# Editing a nanobody against a CpXC domain-containing protein

An exposed isoleucine sat on a target helix, about one turn from a pair of glutamates, putting a greasy spot right beside a negatively charged one. The target was a CpXC domain-containing protein from Chloroflexota, and the binder was a 119-residue nanobody. Every structure and binding outcome here was computed, and none was measured.

Target sequence: MQLRCTYCQTMFAIGREEKLIAIQSMNDENLQYYHAHCPKCRRANRVERLKLEHSYPNWQADLKAITDAPADDSQAGKKL

Starting nanobody: QVKLQESGGGLVQPGESLTLSCAVSVRGFFLYSLGWYRQAPGKQREMVASISLLRETKYLDSVKGRFTVSRDNTKNTVKLQMNSLKPEDTAIYYCNASILRDGLEYDYWGQGTQVTVSS

The predicted pose of the binder on its target:
Amino acid sequence: MQLRCTYCQTMFAIGREEKLIAIQSMNDENLQYYHAHCPKCRRANRVERLKLEHSYPNWQADLKAITDAPADDSQAGKKL
Amino acid sequence: QVKLQESGGGLVQPGESLTLSCAVSVRGFFLYSLGWYRQAPGKQREMVASISLLRETKYLDSVKGRFTVSRDNTKNTVKLQMNSLKPEDTAIYYCNASILRDGLEYDYWGQGTQVTVSS
């Protein structure tokens, strides 16, 4: 997901890992928005939860997988 | 507060194996990326192995094929299996946990465990 900082116009991205962490944090705090900090000016840019979710269609499956992961994650995709 | 405690270091002969373990006391361990770093005397600290929350692994080229990183999200542990150890693997090994929160990266470090591979 690409953002333009509303303060300094710097273009920056929110990656898949950050989106999962943000969604989990918003679940824990009962929030519907996330504050993404601009890498240049450090100001917070508000991102609505629905926009994060639409940019990551598989987020529910991936979040469940990391919470239900088997004891040896390095082996998770190889057998069984 | 995030607390990390390494264990499993020691003195071994070349060609032998060790398993390092790191216990990570934190809520939401499954959201953290985990790694092992090492520092030999007079050298900079270097990444040895990492495992992301999405289970993607990365290795230092010189340890690839010999070392294996793994995580246990039920026990809140990260392990490093070190096989075919060499004298150049002698270092203090540090556990690291990192997370992106509000666009900021937070890193937490253990105290380190000594690994010595004798000649």

Numbering runs sequentially along each chain, without an antibody scheme. That isoleucine was the target's Ile21, in a helix that also carried Glu17, Glu18 and Gln24. Nearby lay a second helix containing Ile66 and a strand running from Tyr34 to His37. The nanobody's CDR1 and CDR2 loops lay against the helices, while CDR3 reached toward the strand. Each step edited the running best, initially this starting design, and was compared with it.

## 1. L31W and L54P

The binder's Leu31 (CDR1) packed against the target's Ile21 and Gln24, and its Leu54 (CDR2) against target Arg16, Leu20 and Asp62. With both replaced, predicted affinity fell sharply, and no reliable pose emerged. Tryptophan may have been too bulky, or proline may have distorted the loop.

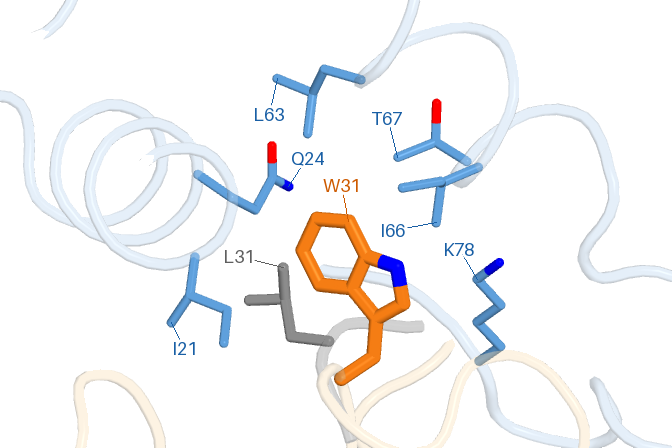
L31W near target Ile21 and Gln24, with the old side chain gray, the new one orange and target residues blue. Here and below, any dashes link polar atoms that lie close in one sampled model; the description keeps to bonds found in a majority of the models.

## 2. R55Y and I99V

In the binder, Arg55 (CDR2) leaned on target Asp73, and Ile99 (CDR3) on target Ile21. The variant ranked worse. In a shifted pose, Tyr55 met target Ala69, Val99 found no stable partner, and CDR3 lost backbone hydrogen bonds to target Tyr34 and Glu18. Valine was perhaps too short to reach Ile21, though either edit could have been responsible.

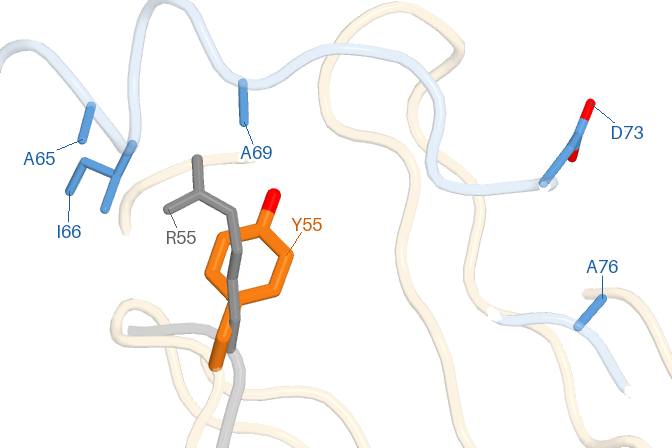
R55Y beside target Ala69 and Asp73.

## 3. S52R and L100R

The binder's Ser52 (CDR2) only grazed target Glu17, while its Leu100 (CDR3) rested on target Glu18. Computed binding went up, making this the running best. Each arginine packed against its glutamate and formed a salt bridge with it. The pose also moved, taking the binder's Glu56 away from the like charge of Glu17. Better charge matching was the likely benefit, although neither edit was tested alone.

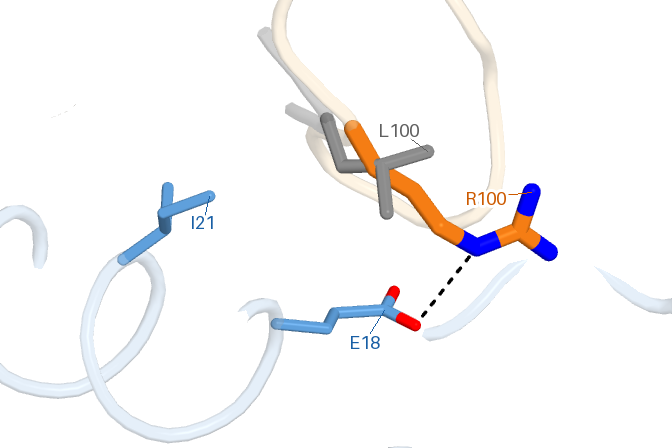
L100R beside target Glu18 and Ile21.

## 4. I99G and R101S

Within CDR3, Ile99 covered target Ile21, and Arg101 brushed target Ile21 and Tyr34. This pair scored far below the running best. The binder moved, and neither new residue held a contact. Trimming both side chains probably removed hydrophobic cover, and glycine may have loosened the loop.

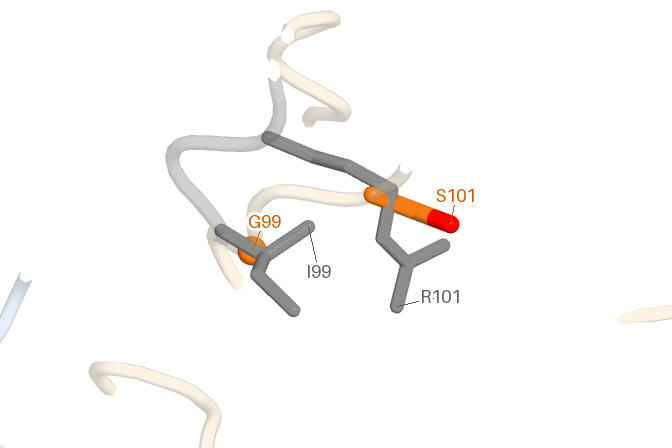
I99G and R101S, with the old binder laid onto the new pose and no target residue close enough to draw.

## 5. R55M and D102S

Binder Arg55 now just skimmed target Ala69 and Pro70. Asp102 (CDR3) packed on target His37 and hydrogen-bonded through its backbone to target Tyr34. The edits were computed to be strongly unfavorable. The pose changed, leaving both new residues without lasting contacts. Serine could in principle make the same backbone bond, so the contacts did not explain why it was lost.

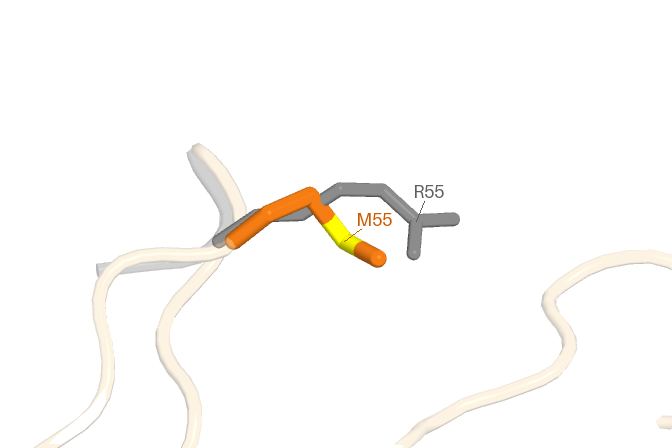
R55M, with the old binder laid onto the new pose and no target residue within drawing range.

## 6. R55G and R101E

Both binder arginines made only glancing contacts, Arg55 with target Ala69 and Pro70, and Arg101 with target Ile21 and Tyr34. Predicted affinity fell steeply, and the model could not place the binder with confidence. Removing two positive charges and adding a negative one plausibly worked against this acidic site.

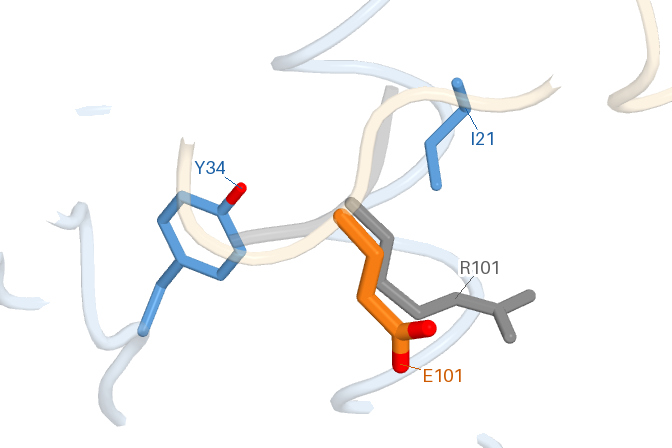
R101E near target Ile21 and Tyr34, with the variant laid onto the earlier design's pose.

## 7. R52Y and D102L

The binder's Arg52 formed the salt bridge to target Glu17, and its Asp102 held target Tyr34 and His37. The result ranked far worse. Neither replacement stayed in contact, and the displaced binder's Leu31 left target Gln24. Disturbing two separate attachment points at once may have been too much.

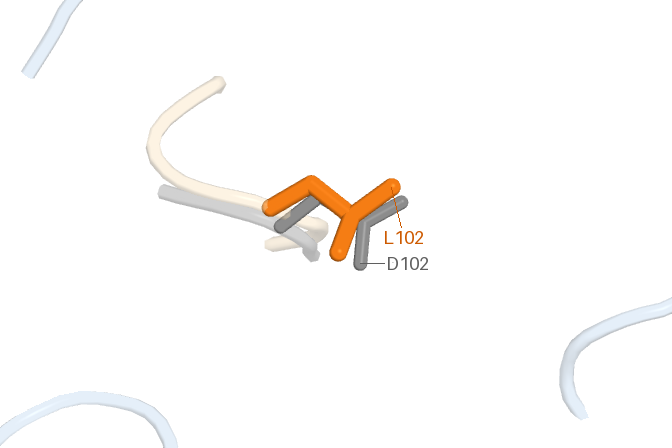
D102L, with the old binder laid onto the new pose and no target residue near enough to show.

## 8. R100S

Arg100 of the binder packed on target Glu18 and paired with its charge. With serine there, computed binding went down. The binder settled differently, with the Ser100 backbone bonding to target Gln24 and Leu31 touching target Thr67. Those contacts apparently did not make up for CDR3 moving off its place beside Glu18.

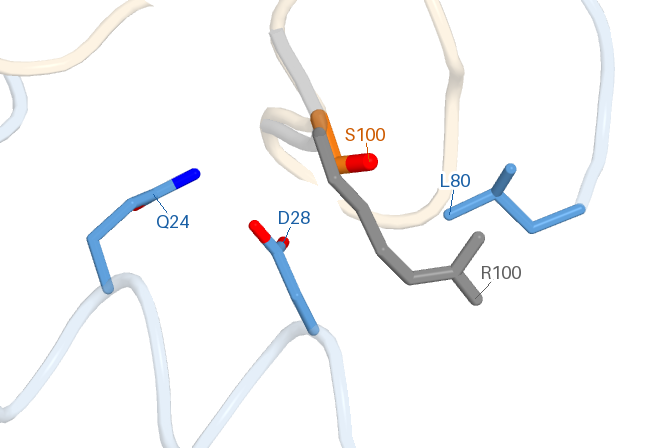
R100S near target Gln24 and Asp28, with the old binder laid onto the new pose.

## 9. L31Y

The binder's Leu31 sat against target Ile21 and Gln24. This single edit scored far below the running best. Tyr31 kept both contacts and even added a hydrogen bond to target Asp28, but the pose shifted. Together with step 1, this suggested that a large aromatic ring fitted poorly here.

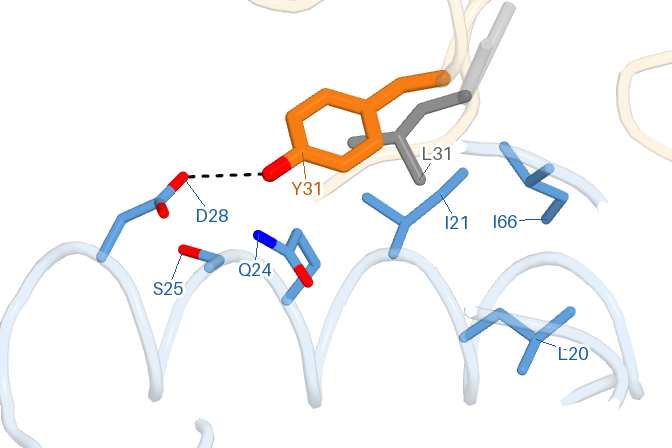
L31Y among target Ile21, Gln24 and Asp28.

## 10. L53I and I99D

Binder Leu53 (CDR2) lay against target Glu17, and Ile99 against target Ile21. Predicted affinity fell a long way. In the altered pose, Ile53 touched both Glu17 and Ile21, while Asp99 had no consistent partner. The aspartate was the likelier cause, since it put negative charge where a hydrophobic contact had been, near the target's glutamates.

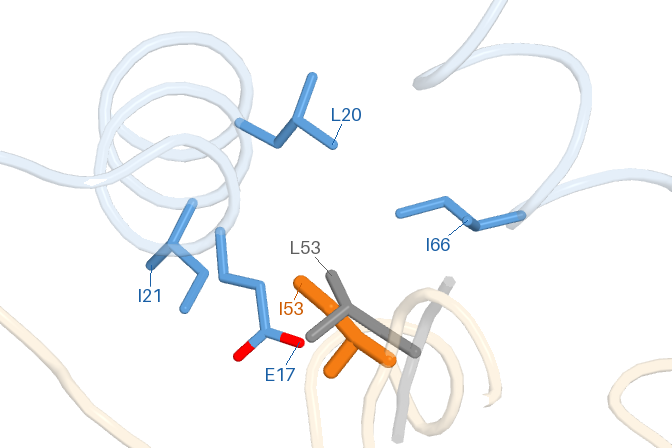
L53I beside target Glu17 and Ile21.

## 11. F30A and S33M

In CDR1, Phe30 spanned target Gln24, Ile66 and Thr67, while Ser33 scarcely reached target Glu17. The combination was computed to be unfavorable. Ala30 retained only Ile66, Met33 held nothing, and the binder shifted so that its Leu53 and Leu54 also met Ile66. Losing the ring that bridged both helices was a plausible cost.

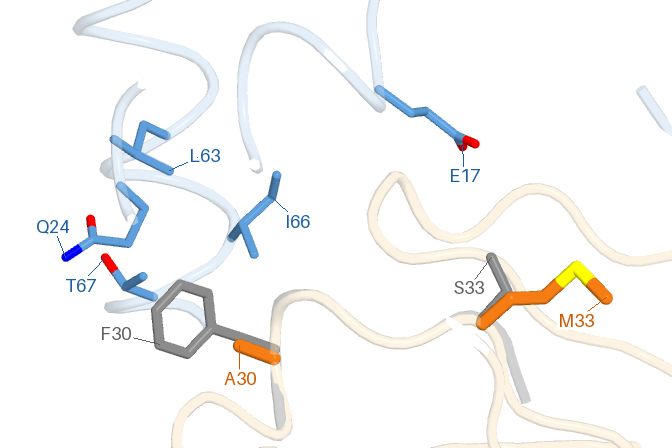
F30A and S33M, with target Glu17, Gln24, Ile66 and Thr67.

## 12. G103A

The backbone of binder Gly103 (CDR3) hydrogen-bonded to target Glu18. The alanine variant ranked about level, and the running best stayed. Despite a pose shift, Ala103 preserved that bond and added contact with target Phe12. There seemed to be room for a methyl group, but little reward.

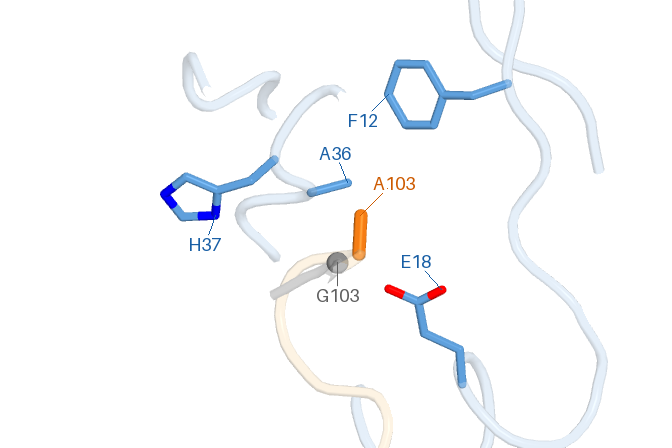
G103A near target Phe12 and Glu18.

## 13. F30Y and D102G

Binder Phe30 packed on target Gln24, Ile66 and Thr67, and Asp102 engaged target Tyr34 and His37. Computed binding was essentially unchanged, so neither edit was kept. The pose moved, but Tyr30 retained all the ring's partners, and Gly102 made backbone bonds to Tyr34 and His37. The aspartate side chain therefore looked dispensable, provided the backbone stayed on the strand.

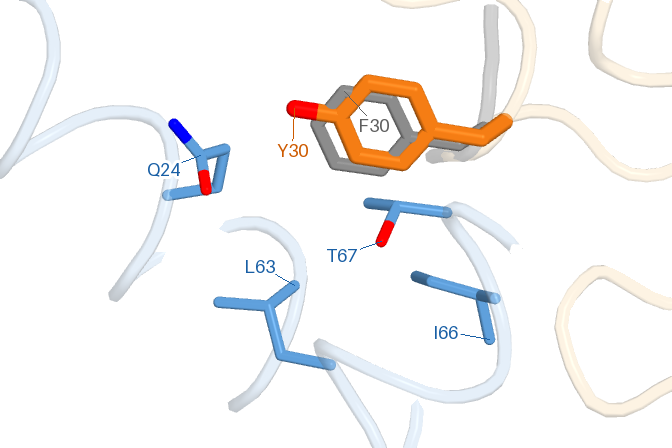
F30Y against target Gln24, Ile66 and Thr67.

## 14. E56Y and G103L

The binder's Glu56 (CDR2) had no regular partner, and its Gly103 bonded to target Glu18. These edits ranked much worse. Tyr56 remained unengaged, while the Leu103 backbone paired with Leu80 at the target's C-terminus in a different pose. Leucine may have overfilled a space that accepted alanine.

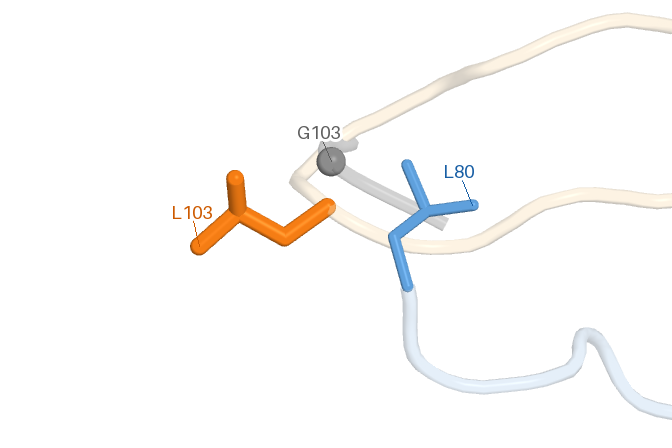
G103L near target Leu80, with the old binder laid onto the new pose.

## 15. G28N and L104F

Neither Gly28 (CDR1) nor Leu104 (CDR3) made steady contact with the target. Predicted affinity rose, and both edits joined the running best. Binder Asn28 hydrogen-bonded to target Asp28, and Phe104 packed on target His37. As the pose adjusted, binder Arg27 gained a salt bridge to Asp28, and the Gly103 backbone bonded to target Tyr34. The pair probably helped by extending the interface at its edges.

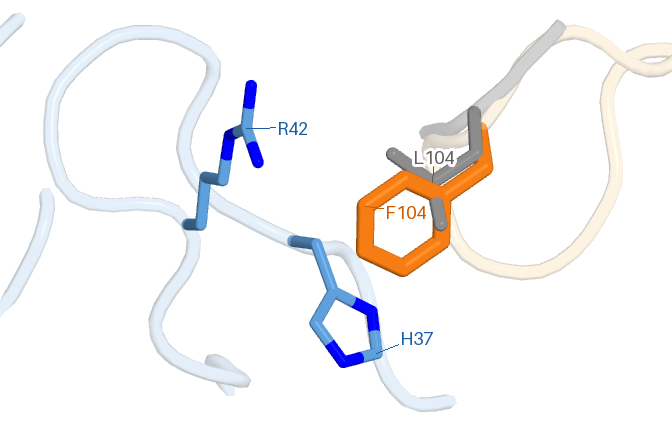
L104F beside target His37 and Arg42.

## 16. I99M and R100N

Binder Ile99 packed on target Ile21, and Arg100 formed the salt bridge to target Glu18. The variant scored about even with the running best and was not kept. Met99 maintained the Ile21 contact, whereas Asn100 gave up Glu18 and only brushed Ile21. New packing, including binder Leu53 on target Leu20 and Arg101 on Ile21, may have offset the losses. The salt bridge was apparently not essential in this setting.

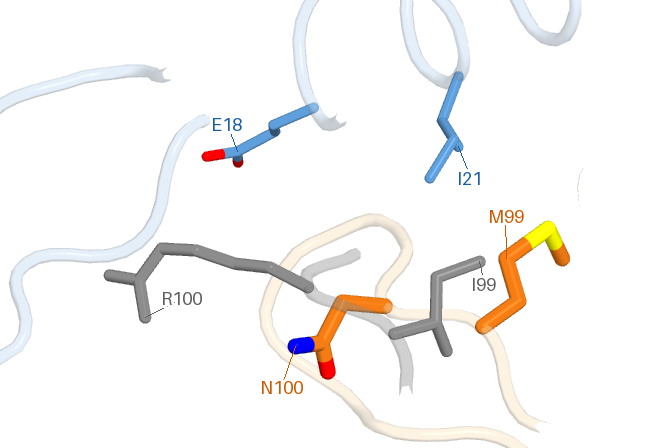
I99M and R100N beside target Glu18 and Ile21.

## 17. D102H

By now, binder Asp102 held target Tyr34 and His37 through backbone hydrogen bonds. Histidine was computed to be favorable, giving a new running best. His102 kept backbone bonds to both, packed against target Tyr34 and His35, and hydrogen-bonded to the His35 backbone. Binder Arg101 also gained a bond to target Ser25, though Gly103 lost its bond to Tyr34. The imidazole likely suited this strand by offering both a flat packing surface and a polar group.

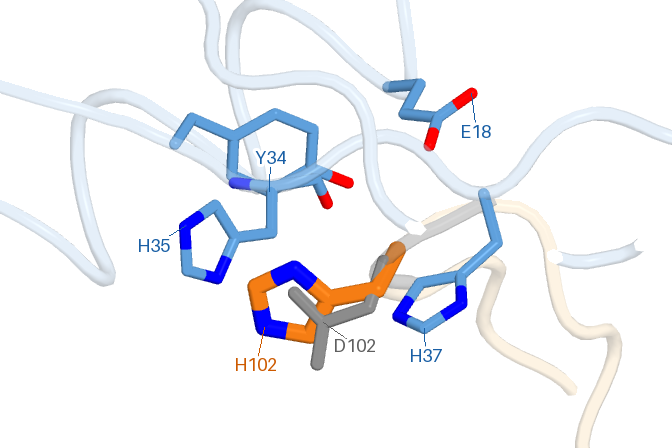
D102H among target Tyr34, His35 and His37.

## What the predictions favor

The best design overall came from step 17 and carried G28N, S52R, L100R, D102H and L104F. It ranked far better than the start, with a confidently predicted interface.

Final nanobody: QVKLQESGGGLVQPGESLTLSCAVSVRNFFLYSLGWYRQAPGKQREMVASIRLLRETKYLDSVKGRFTVSRDNTKNTVKLQMNSLKPEDTAIYYCNASIRRHGFEYDYWGQGTQVTVSS

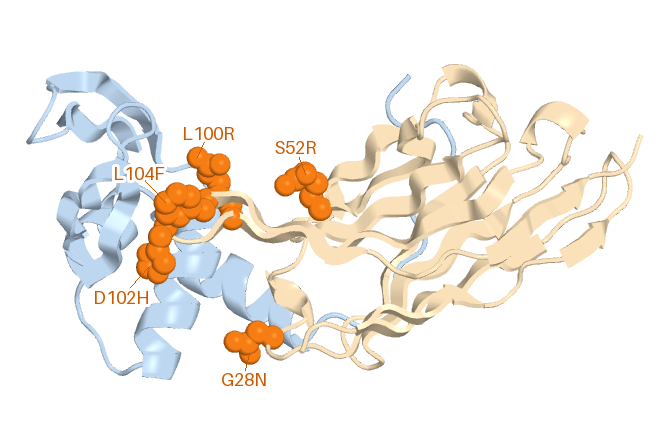
The final complex, with the target pale blue, the binder pale orange and side chains that differ from the start as orange spheres.

On the target's helices, the predictions favor hydrophobic cover of the right size. That means an aromatic at binder position 30 across target Gln24, Ile66 and Thr67, leucine at 31, and isoleucine or methionine at 99 over target Ile21. The binder's Leu53 and Leu54 completed this surface, although neither was tested alone.

Around that patch, the models favor arginines at binder positions 52 and 100, facing target Glu17 and Glu18, with some latitude at 100. Along the target's strand, they favor intact backbone hydrogen bonds, histidine at 102, and glycine or alanine at 103. Phenylalanine at 104 and asparagine at 28 helped as a pair, reaching target His37 and Asp28 respectively.

The clearest thing to avoid is a large aromatic at binder position 31. On weaker evidence from paired edits, the predictions also disfavor short side chains at 30 or 99, acids at 99 or 101, proline at 54, bulk at 103, and replacing Arg55, which ended up in a salt bridge with target Asp72.